# Designing an antibody Fv against a Lachnospiraceae HPr family phosphocarrier protein

Target (residues written without a prefix): MVSQKISKTREDGIGEVIPQIVQTACAFKSVITFEVNDKHVNAKSIMGVMALASQNAPQLQVTADGEDEAEAVHAIVELIS

Starting Fv (heavy chain H: and light chain L:, each numbered sequentially): VH: QVQLVESGGGVVQPGRSLRLSCAASGFTLELSVWHWIRQSPGKGLEWVAIIVDYGNFQYYADSVKGRFTISRDNSKNTLYLQMNSLRAEDTAVYYCAKDFLTKDSGDEIKVVWGQGTTVTVSS VL: DIQMTQSPSTLSTSVGDRVTITCRASQSLDDFLAWYQQKPGKAPKLLIYKASNLQSGVPSRFSGSGSGTEFTLTISSLQPDDFATYYCQQYELPNTFGQGTKLEIK

Predicted structure:
């Protein structure tokens, strides 16, 4: 299991990259979760990522658990930082 | 209040094509996602395809991939499903649905479904 | 794909009874599960999102619980309007639904 905190998300928010987040997450076998304000979101869920985008949170945590967890976290962090 | 109305269903022979439409009325400027979902006596509710309001993202169930195409016409606020190479197992009531978050909080999920349009694929 | 299994398939019950419907997932969902109600000839109606959050306008006698692989929809005191078929849905792409639980008058 790999986690990384992101202290500054994209300046334009993650709303502009919702499709890319879900598409990127679905390419990995790991379970990928965002955490914001003690709420968690499945990165492979359109509904979940839409809920994340609505938070407009400046900070969030990405966690991946699976055989490709490190690659998954890296890809997601690159997309939303 | 958002309302969805499907059309374009009918009776067709296997191997033929149909195009379904879903007209939306009542608008918000919020993030939303469009779906096609079908329901049959044999399989119950089965998700078919998804398209996001913006970006070039579409995703399909394996059972329809390569045969069905989801698309939108933003100027007409209309969702489409192009169904090619139809099979008997595609027989179902087809619903369009729209998921979006409310403006006020962004926490509450709204889902609106159409009334459905019936597709029958038989010889 | 994540398979969703509902139980029971049919439940005969009476007005005023407490009703419990269970949904099991083949993989962990965390809390990313919805419950729908469907009446004959109508589209499904969202009742519960994220396992336990009651949709606006849904009576408080409905509640949801569970996480991971096992989820429960509860109707605390059944009303005549509640006789319908209930479905669970998981949110990960590709989305999948349970096969449904038909709630009938005894």
């Amino acid at each position: 299991m790999v986690s990384q905190k992101i202290s500054k998300t994209r300046e334009d928010g993650i709303g502009e990259v919702i499709p890319q987040i879900v598409q990127t997450a679905c390419a990995f076998k790991s379970v990928i979760t965002f955490e914001v304000n003690d709420k968690h979101v499945n990165a492979k869920s359109i509904m979940g990522v839409m809920a994340l985008a609505s938070q407009n949170a400046p900070q969030l945590q990405v966690t991946a658990d699976g055989e490709d967890e490190a690659e998954a976290v890296h890809a997601i962090v690159e997309l939303i930082s | 209040q958002v309302q969805l109305v499907e059309s374009g269903g009918g009776v067709v022979q296997p191997g033929r094509s149909l195009r379904l439409s879903c007209a939306a009325s009542g608008f918000t400027l919020e993030l939303s996602v469009w779906h096609w979902i079908r329901q049959s006596p044999g399989k119950g509710l089965e998700w078919v395809a998804i398209i996001v309001d913006y970006g070039n993202f579409q995703y399909y169930a394996d059972s329809v991939k390569g045969r069905f195409t989801i698309s939108r016409d933003n100027s007409k606020n209309t969702l489409y499903l192009q169904m090619n190479s139809l099979r008997a197992e595609d027989t179902a009531v087809y619903y369009c649905a729209k998921d979006f978050l409310t403006k006020d909080s962004g926490d509450e999920i709204k889902v609106v479904w159409g009334q459905g349009t019936t597709v029958t694929v038989s010889s | 794909d994540i398979q969703m299994t509902q139980s029971p398939s049919t439940l005969s019950t009476s007005v005023g009874d407490r009703v419990t419907i269970t949904c099991r997932a083949s993989q962990s969902l965390d809390d990313f599960l919805a419950w729908y109600q469907q009446k004959p000839g109508k589209a499904p109606k969202l009742l519960i999102y994220k396992a336990s959050n009651l949709q606006s306008g849904v009576p408080s006698r409905f509640s949801g619980s569970g996480s991971g692989t096992e989820f429960t929809l509860t109707i605390s005191s059944l009303q005549p309007d509640d006789f319908a078929t209930y479905y669970c849905q998981q949110y990960e792409l590709p989305n999948t639904f349970g096969q449904g639980t038909k709630l009938e008058i005894k």

Nothing here is measured: the structures are computed, and every effect on binding reflects a prediction model's assessment of the interface.

## Design 1: H:L101G/H:D107S

What happens when two CDR-H3 side chains shrink? The design ranks far lower than the start, which remains the reference. Originally, H:L101 packs against M50 and A51, while H:D107 forms a salt bridge with K39 and hydrogen-bonds to Q55. The variant has no reliable pose, perhaps because it gives up hydrophobic and charged contacts together.

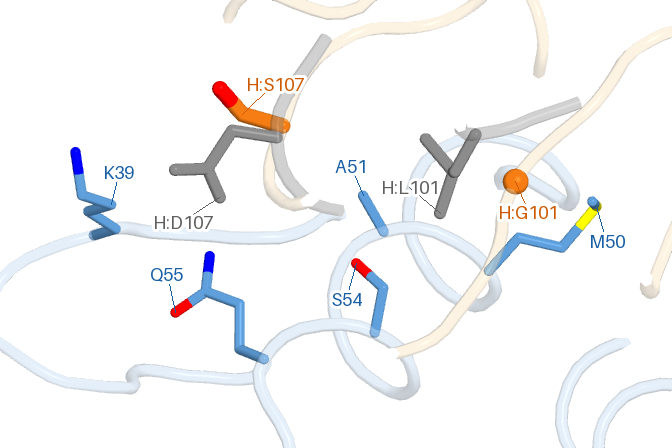
H:L101G/H:D107S near K39, M50, A51 and Q55, with old side chains gray, new ones orange and target residues blue. Dashes in these pictures mark polar contacts in a single prediction; the description keeps to bonds found in a majority of the models.

## Design 2: L:D30L/L:F32L/L:L93E

How does changing polarity in CDR-L1 and CDR-L3 play out? Predicted affinity decreases sharply. In the reference, L:D30 hydrogen-bonds to H40, L:F32 lies against V41 and N42, and L:L93 meets I46. A charge beside hydrophobic I46 could be costly, but without a dependable pose the cause stays uncertain.

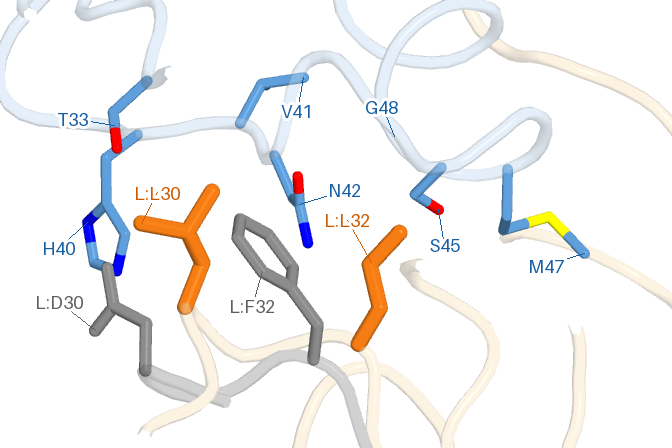
L:F32L/L:D30L laid onto the earlier pose, near H40, V41 and N42.

## Design 3: H:Y54F/H:D99S/L:Y91D

What comes of changing CDR-H2, CDR-H3 and CDR-L3 together? This design ranks higher and becomes the reference. Without its hydroxyl, H:F54 trades a hydrogen bond to the G15 backbone for packing against I18, P19 and M50. H:S99 keeps contact with M47 while removing a charge beside it. L:D91 hydrogen-bonds to S45, which the tyrosine only grazed. Any of these could contribute.

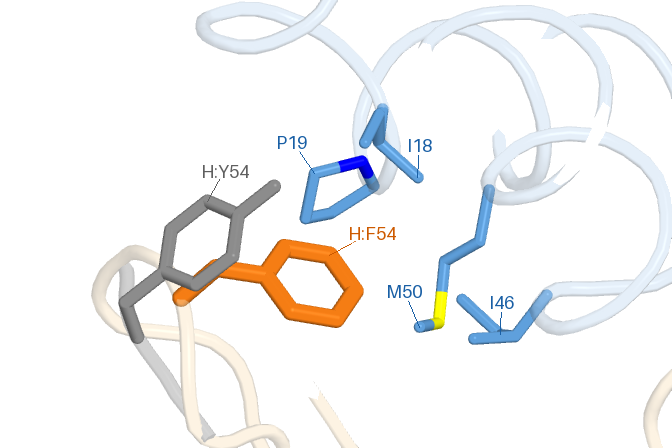
H:Y54F near I18, P19 and M50, with the old binder laid onto the new pose.

## Design 4: H:L31I/H:S99L/L:K50H

How do these CDR-H1, CDR-H3 and CDR-L2 mutations fare? The design is predicted to bind more weakly. H:I31 reaches G15, H:L99 still touches M47, and L:H50 bonds to the backbone of M47 where the lysine bonded to that of H40. The pose moves, drawing H:F54 off M50 and H:F57 off P19 and I46, which may explain the decline.

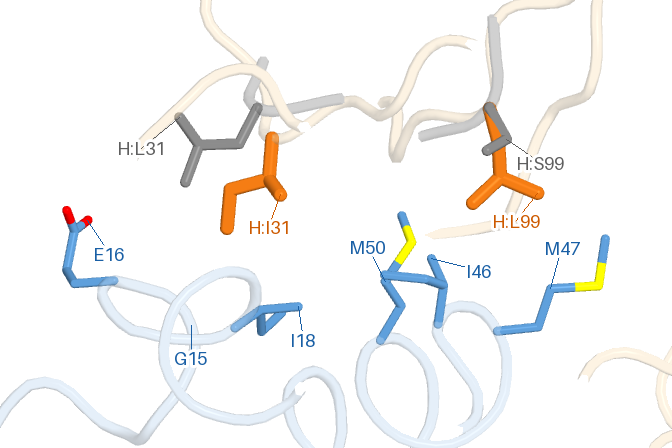
H:L31I/H:S99L near G15, M47 and M50, with the old binder laid onto the new pose.

## Design 5: H:L101G/L:D31Y

What does glycine in CDR-H3 do alongside tyrosine in CDR-L1? The pair is predicted to be harmless, but brings no gain and is not kept. H:G101 gives up the leucine's packing on M47, M50 and A51, and L:Y31 touches H40 without the aspartate's hydrogen bond. The H:D107–K39 salt bridge also disappears. New contacts from H:L31 to M50 and H:H35 to M47 may compensate.

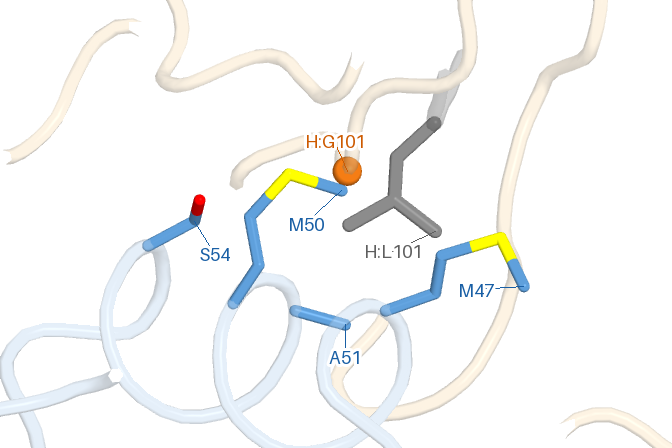
H:L101G beside M47, M50 and A51.

## Design 6: H:F57Y/L:F32L/L:D91Q

What if CDR-H2 gains a hydroxyl while two light-chain positions change? Predicted affinity is about the same, so the reference stays. H:Y57 keeps P19 but leaves Q23 and I46, L:L32 slides from H40 and V41 toward K44 and S45, and L:Q91 loses the S45 hydrogen bond. In the shifted pose, L:D30 gains contacts with V31 and N42, possibly offsetting these losses.

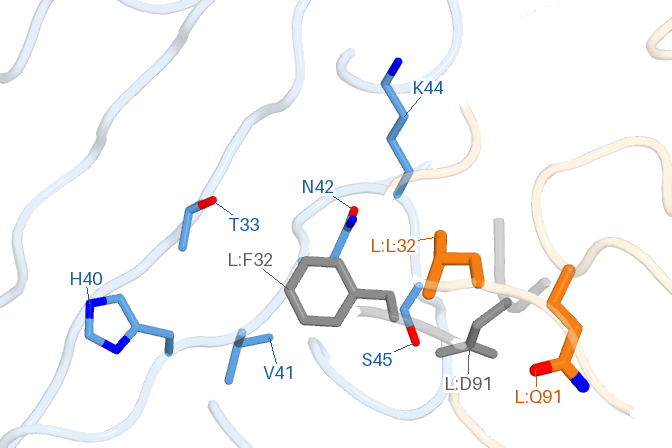
L:F32L/L:D91Q near H40, N42, K44 and S45.

## Design 7: L:D30N/L:F32L/L:E92Y

What follows from neutralizing two acids and trimming a ring in CDR-L1 and CDR-L3? The combination is computed to be unfavorable. L:N30 loses the aspartate's faint contact with T33 and H40, and L:L32 again leaves H40 and V41. L:Y92 preserves packing on N42 and K44 and adds a hydrogen bond to N42. Removing negative charge near K44 may hurt, though no mutation is isolated.

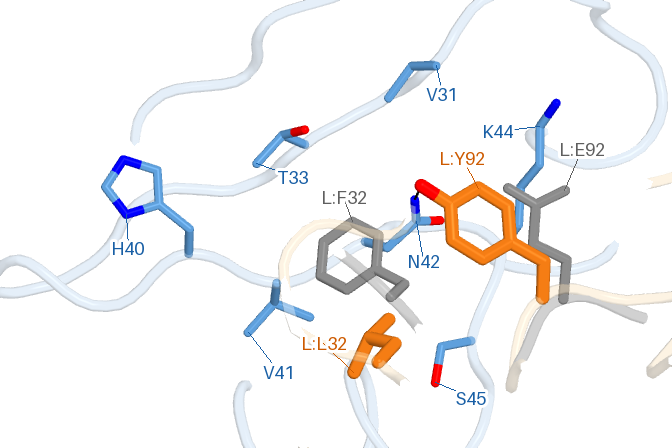
L:F32L/L:E92Y near H40, V41, N42 and K44.

## Design 8: L:S28A/L:F32S

How do two smaller side chains in CDR-L1 perform? The design is predicted to bind much more tightly and becomes the reference. L:A28, like the serine, only brushes V31. L:S32 replaces the ring's packing on H40, V41 and N42 with a hydrogen bond to N42. Backbone hydrogen bonds also appear from L:L29 to N42 and from L:D91 to S45, suggesting that a small polar residue lets both loops settle against the target.

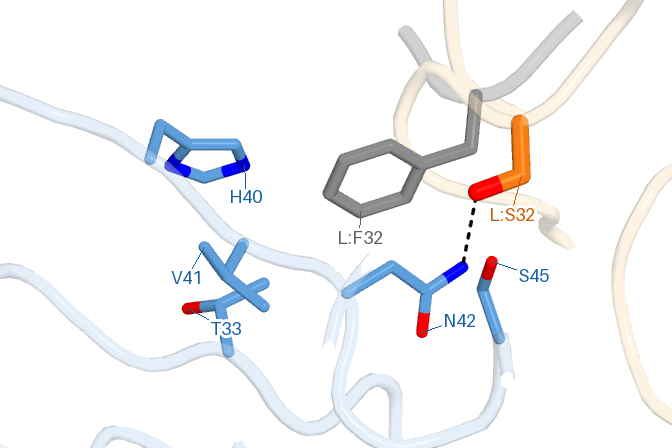
L:F32S beside H40, V41 and N42.

## Design 9: H:S105D/L:D30I

What happens when CDR-H3 gains an acid and CDR-L1 loses one? The ranking barely moves, and the reference stands. H:D105 makes a backbone hydrogen bond to Q55, which the serine hardly reached. L:I30 packs against V31 and N42, but both L:D30's and L:K50's hydrogen bonds to H40 are gone. Gains and losses may cancel.

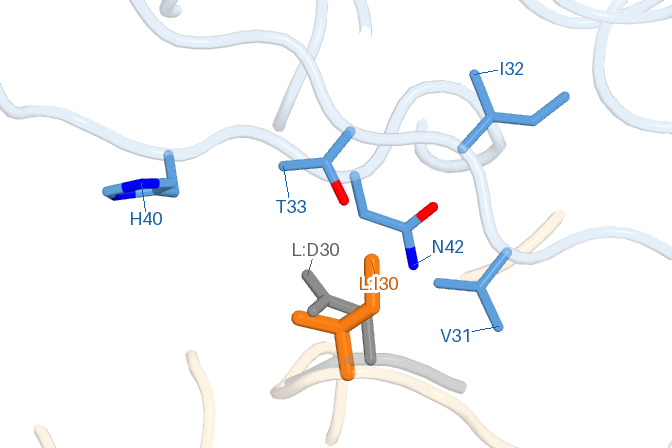
L:D30I near V31, T33, H40 and N42.

## Design 10: H:F100W/L:A28S/L:L29V

What does a larger CDR-H3 ring do together with two CDR-L1 mutations? Predicted affinity increases, making this the reference. As before, H:W100 only skims M47, L:S28 only skims V31, and L:V29 keeps the backbone bond to N42. These contacts do not explain the gain. Restoring L:S28 does suggest that L:F32S was the important mutation in design 8.

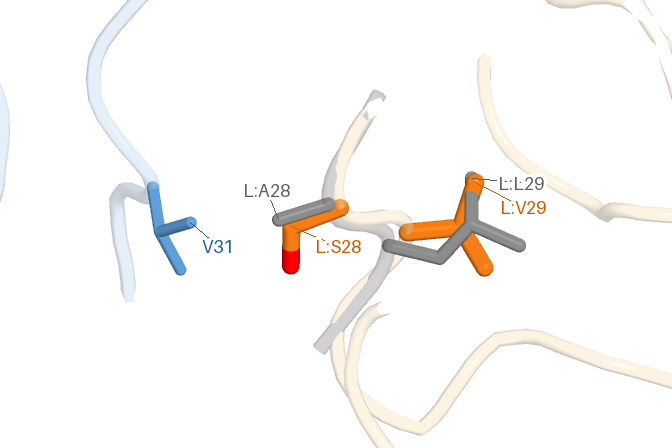
L:L29V/L:A28S near V31.

## Design 11: H:F57Y/H:L101A/H:G106D

How do these CDR-H2 and CDR-H3 mutations combine? Together they are predicted to be harmful. H:Y57 keeps P19 and hydrogen-bonds to Q23, but H:A101 reaches only A51, leaving M47 and M50, and H:D106 finds no lasting partner. H:F54 also loses I18. Thinner hydrophobic packing may matter, although design 5 tolerates glycine at H:101.

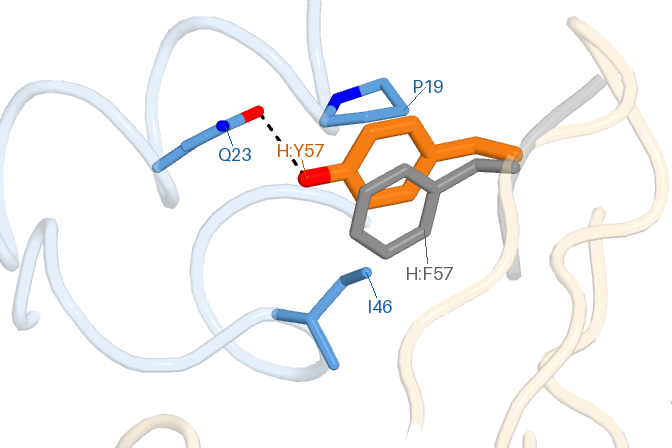
H:F57Y beside P19, Q23 and I46.

## Design 12: L:D91H/L:L93W

What is the effect of two rings in CDR-L3? The design ranks lower. L:H91 preserves the hydrogen bonds to S45. L:W93 retains I46 and the backbone bond to K44, but loses the leucine's contact with V22. The broad indole may fit this hydrophobic spot less well.

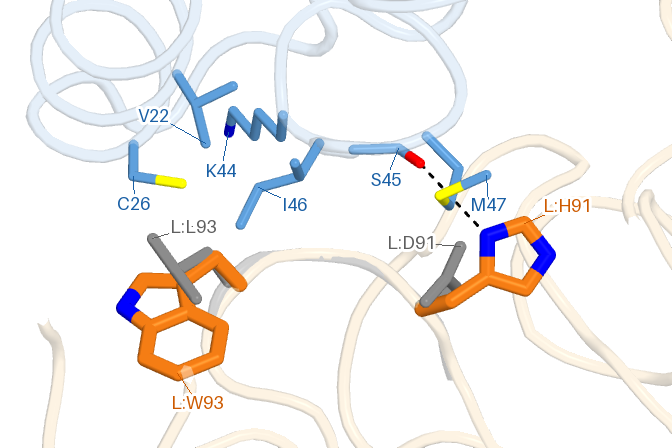
L:L93W/L:D91H near V22, K44, S45 and I46.

## Design 13: L:D30P/L:S32G

How does CDR-L1 respond to proline and glycine? Binding is predicted to weaken. L:P30 touches N42 but loses V31 and H40, and L:G32 has no hydroxyl to offer N42. The bonds from L:V29 to N42 and L:K50 to H40 vanish too, as does L:D91's backbone bond to S45, so the polar network appears to unravel.

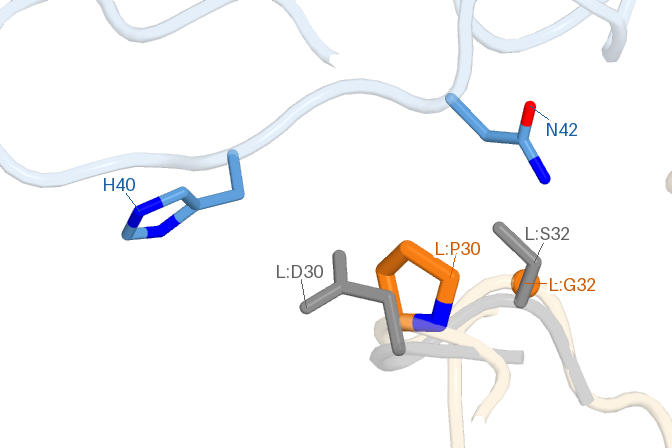
L:D30P/L:S32G near H40 and N42, with the old binder laid onto the new pose.

## Design 14: H:G106F/H:I109L/L:D91Q

What do these CDR-H3 and CDR-L3 mutations change? Predicted affinity holds level, and the reference is retained. H:F106 merely grazes K39, as the glycine did A51 and S54, and H:L109 meets M47 just as isoleucine does. L:Q91 again gives up hydrogen bonding to S45, which therefore seems dispensable here.

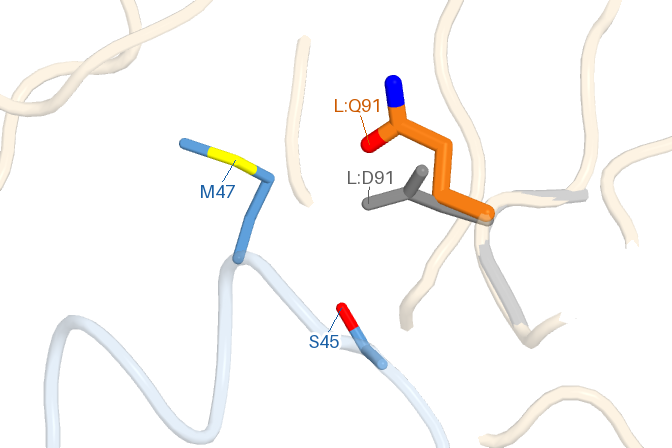
L:D91Q near S45 and M47.

## Design 15: H:V33L/H:Y59F/H:I109H

What happens with a mutation in each heavy-chain CDR? The set is computed to be neutral and is not carried forward. The longer H:L33 adds I46 and M50 to its M47 contact, H:F59 loses a faint touch on Q23, and H:H109 stays against M47. Extra packing does not guarantee a better rank.

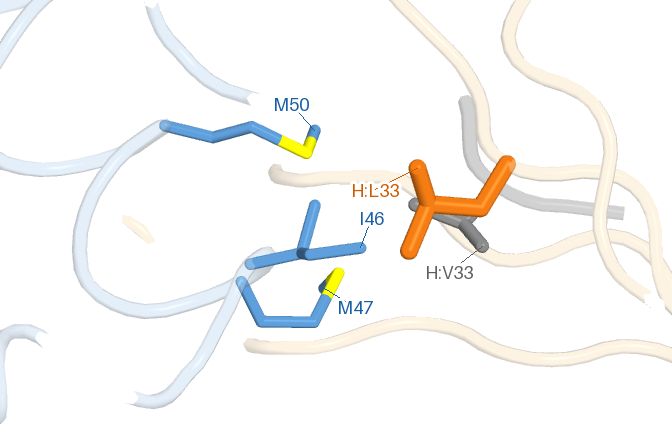
H:V33L beside I46, M47 and M50.

## Design 16: H:G106R/L:K50L/L:L93I

How do an arginine in CDR-H3 and aliphatic mutations in CDR-L2 and CDR-L3 fare? The design ranks far lower. H:R106 makes no stable contact, L:L50 exchanges the H40 backbone bond for packing against G48, and L:I93 trades V22 for C26. H:S99 and H:L101 also leave M47, and H:F54 leaves I18. Design 9 tolerates losing the L:K50 bond, so the wider disruption is the likelier cause.

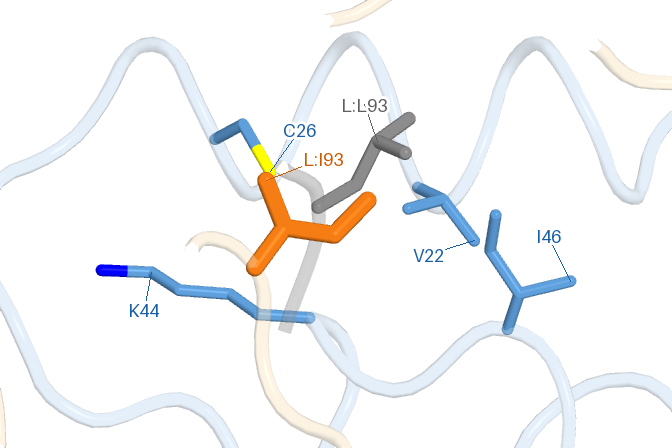
L:L93I near V22, C26, K44 and I46.

## What this target wants from a binder

The best is design 10, which ranks far higher than the start and carries H:Y54F/H:D99S/H:F100W/L:L29V/L:F32S/L:Y91D.

Its sequence: VH: QVQLVESGGGVVQPGRSLRLSCAASGFTLELSVWHWIRQSPGKGLEWVAIIVDFGNFQYYADSVKGRFTISRDNSKNTLYLQMNSLRAEDTAVYYCAKSWLTKDSGDEIKVVWGQGTTVTVSS VL: DIQMTQSPSTLSTSVGDRVTITCRASQSVDDSLAWYQQKPGKAPKLLIYKASNLQSGVPSRFSGSGSGTEFTLTISSLQPDDFATYYCQQDELPNTFGQGTKLEIK

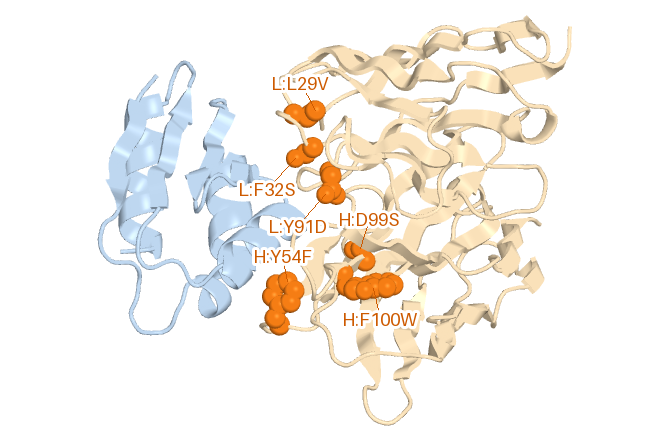
The final complex, with the target pale blue, the binder pale orange and side chains that differ from the start as orange spheres.

On the target's helical face, the predictions favor hydrophobic cover: H:F54 against I18, P19 and M50, H:F57 against P19 and Q23, and L:L93 against V22 and I46. M47 is surrounded by H:V33, H:L101, H:I109 and the small, uncharged H:S99, with some room for substitution.

Along H40 to S45, they favor polar partners, above all a small serine at L:32 bonding to N42. L:D30 and L:K50 engage H40, L:E92 meets N42 and K44, and L:D91 bonds to S45, though L:D30 and L:D91 appear replaceable. At the edge, H:D107 pairs with K39.

The predictions argue against shrinking H:L101 and H:D107 together, putting proline and glycine at L:30 and L:32, replacing L:L93, or placing a charge at H:106. Each warning comes from combined mutations, so none is pinned to a single residue.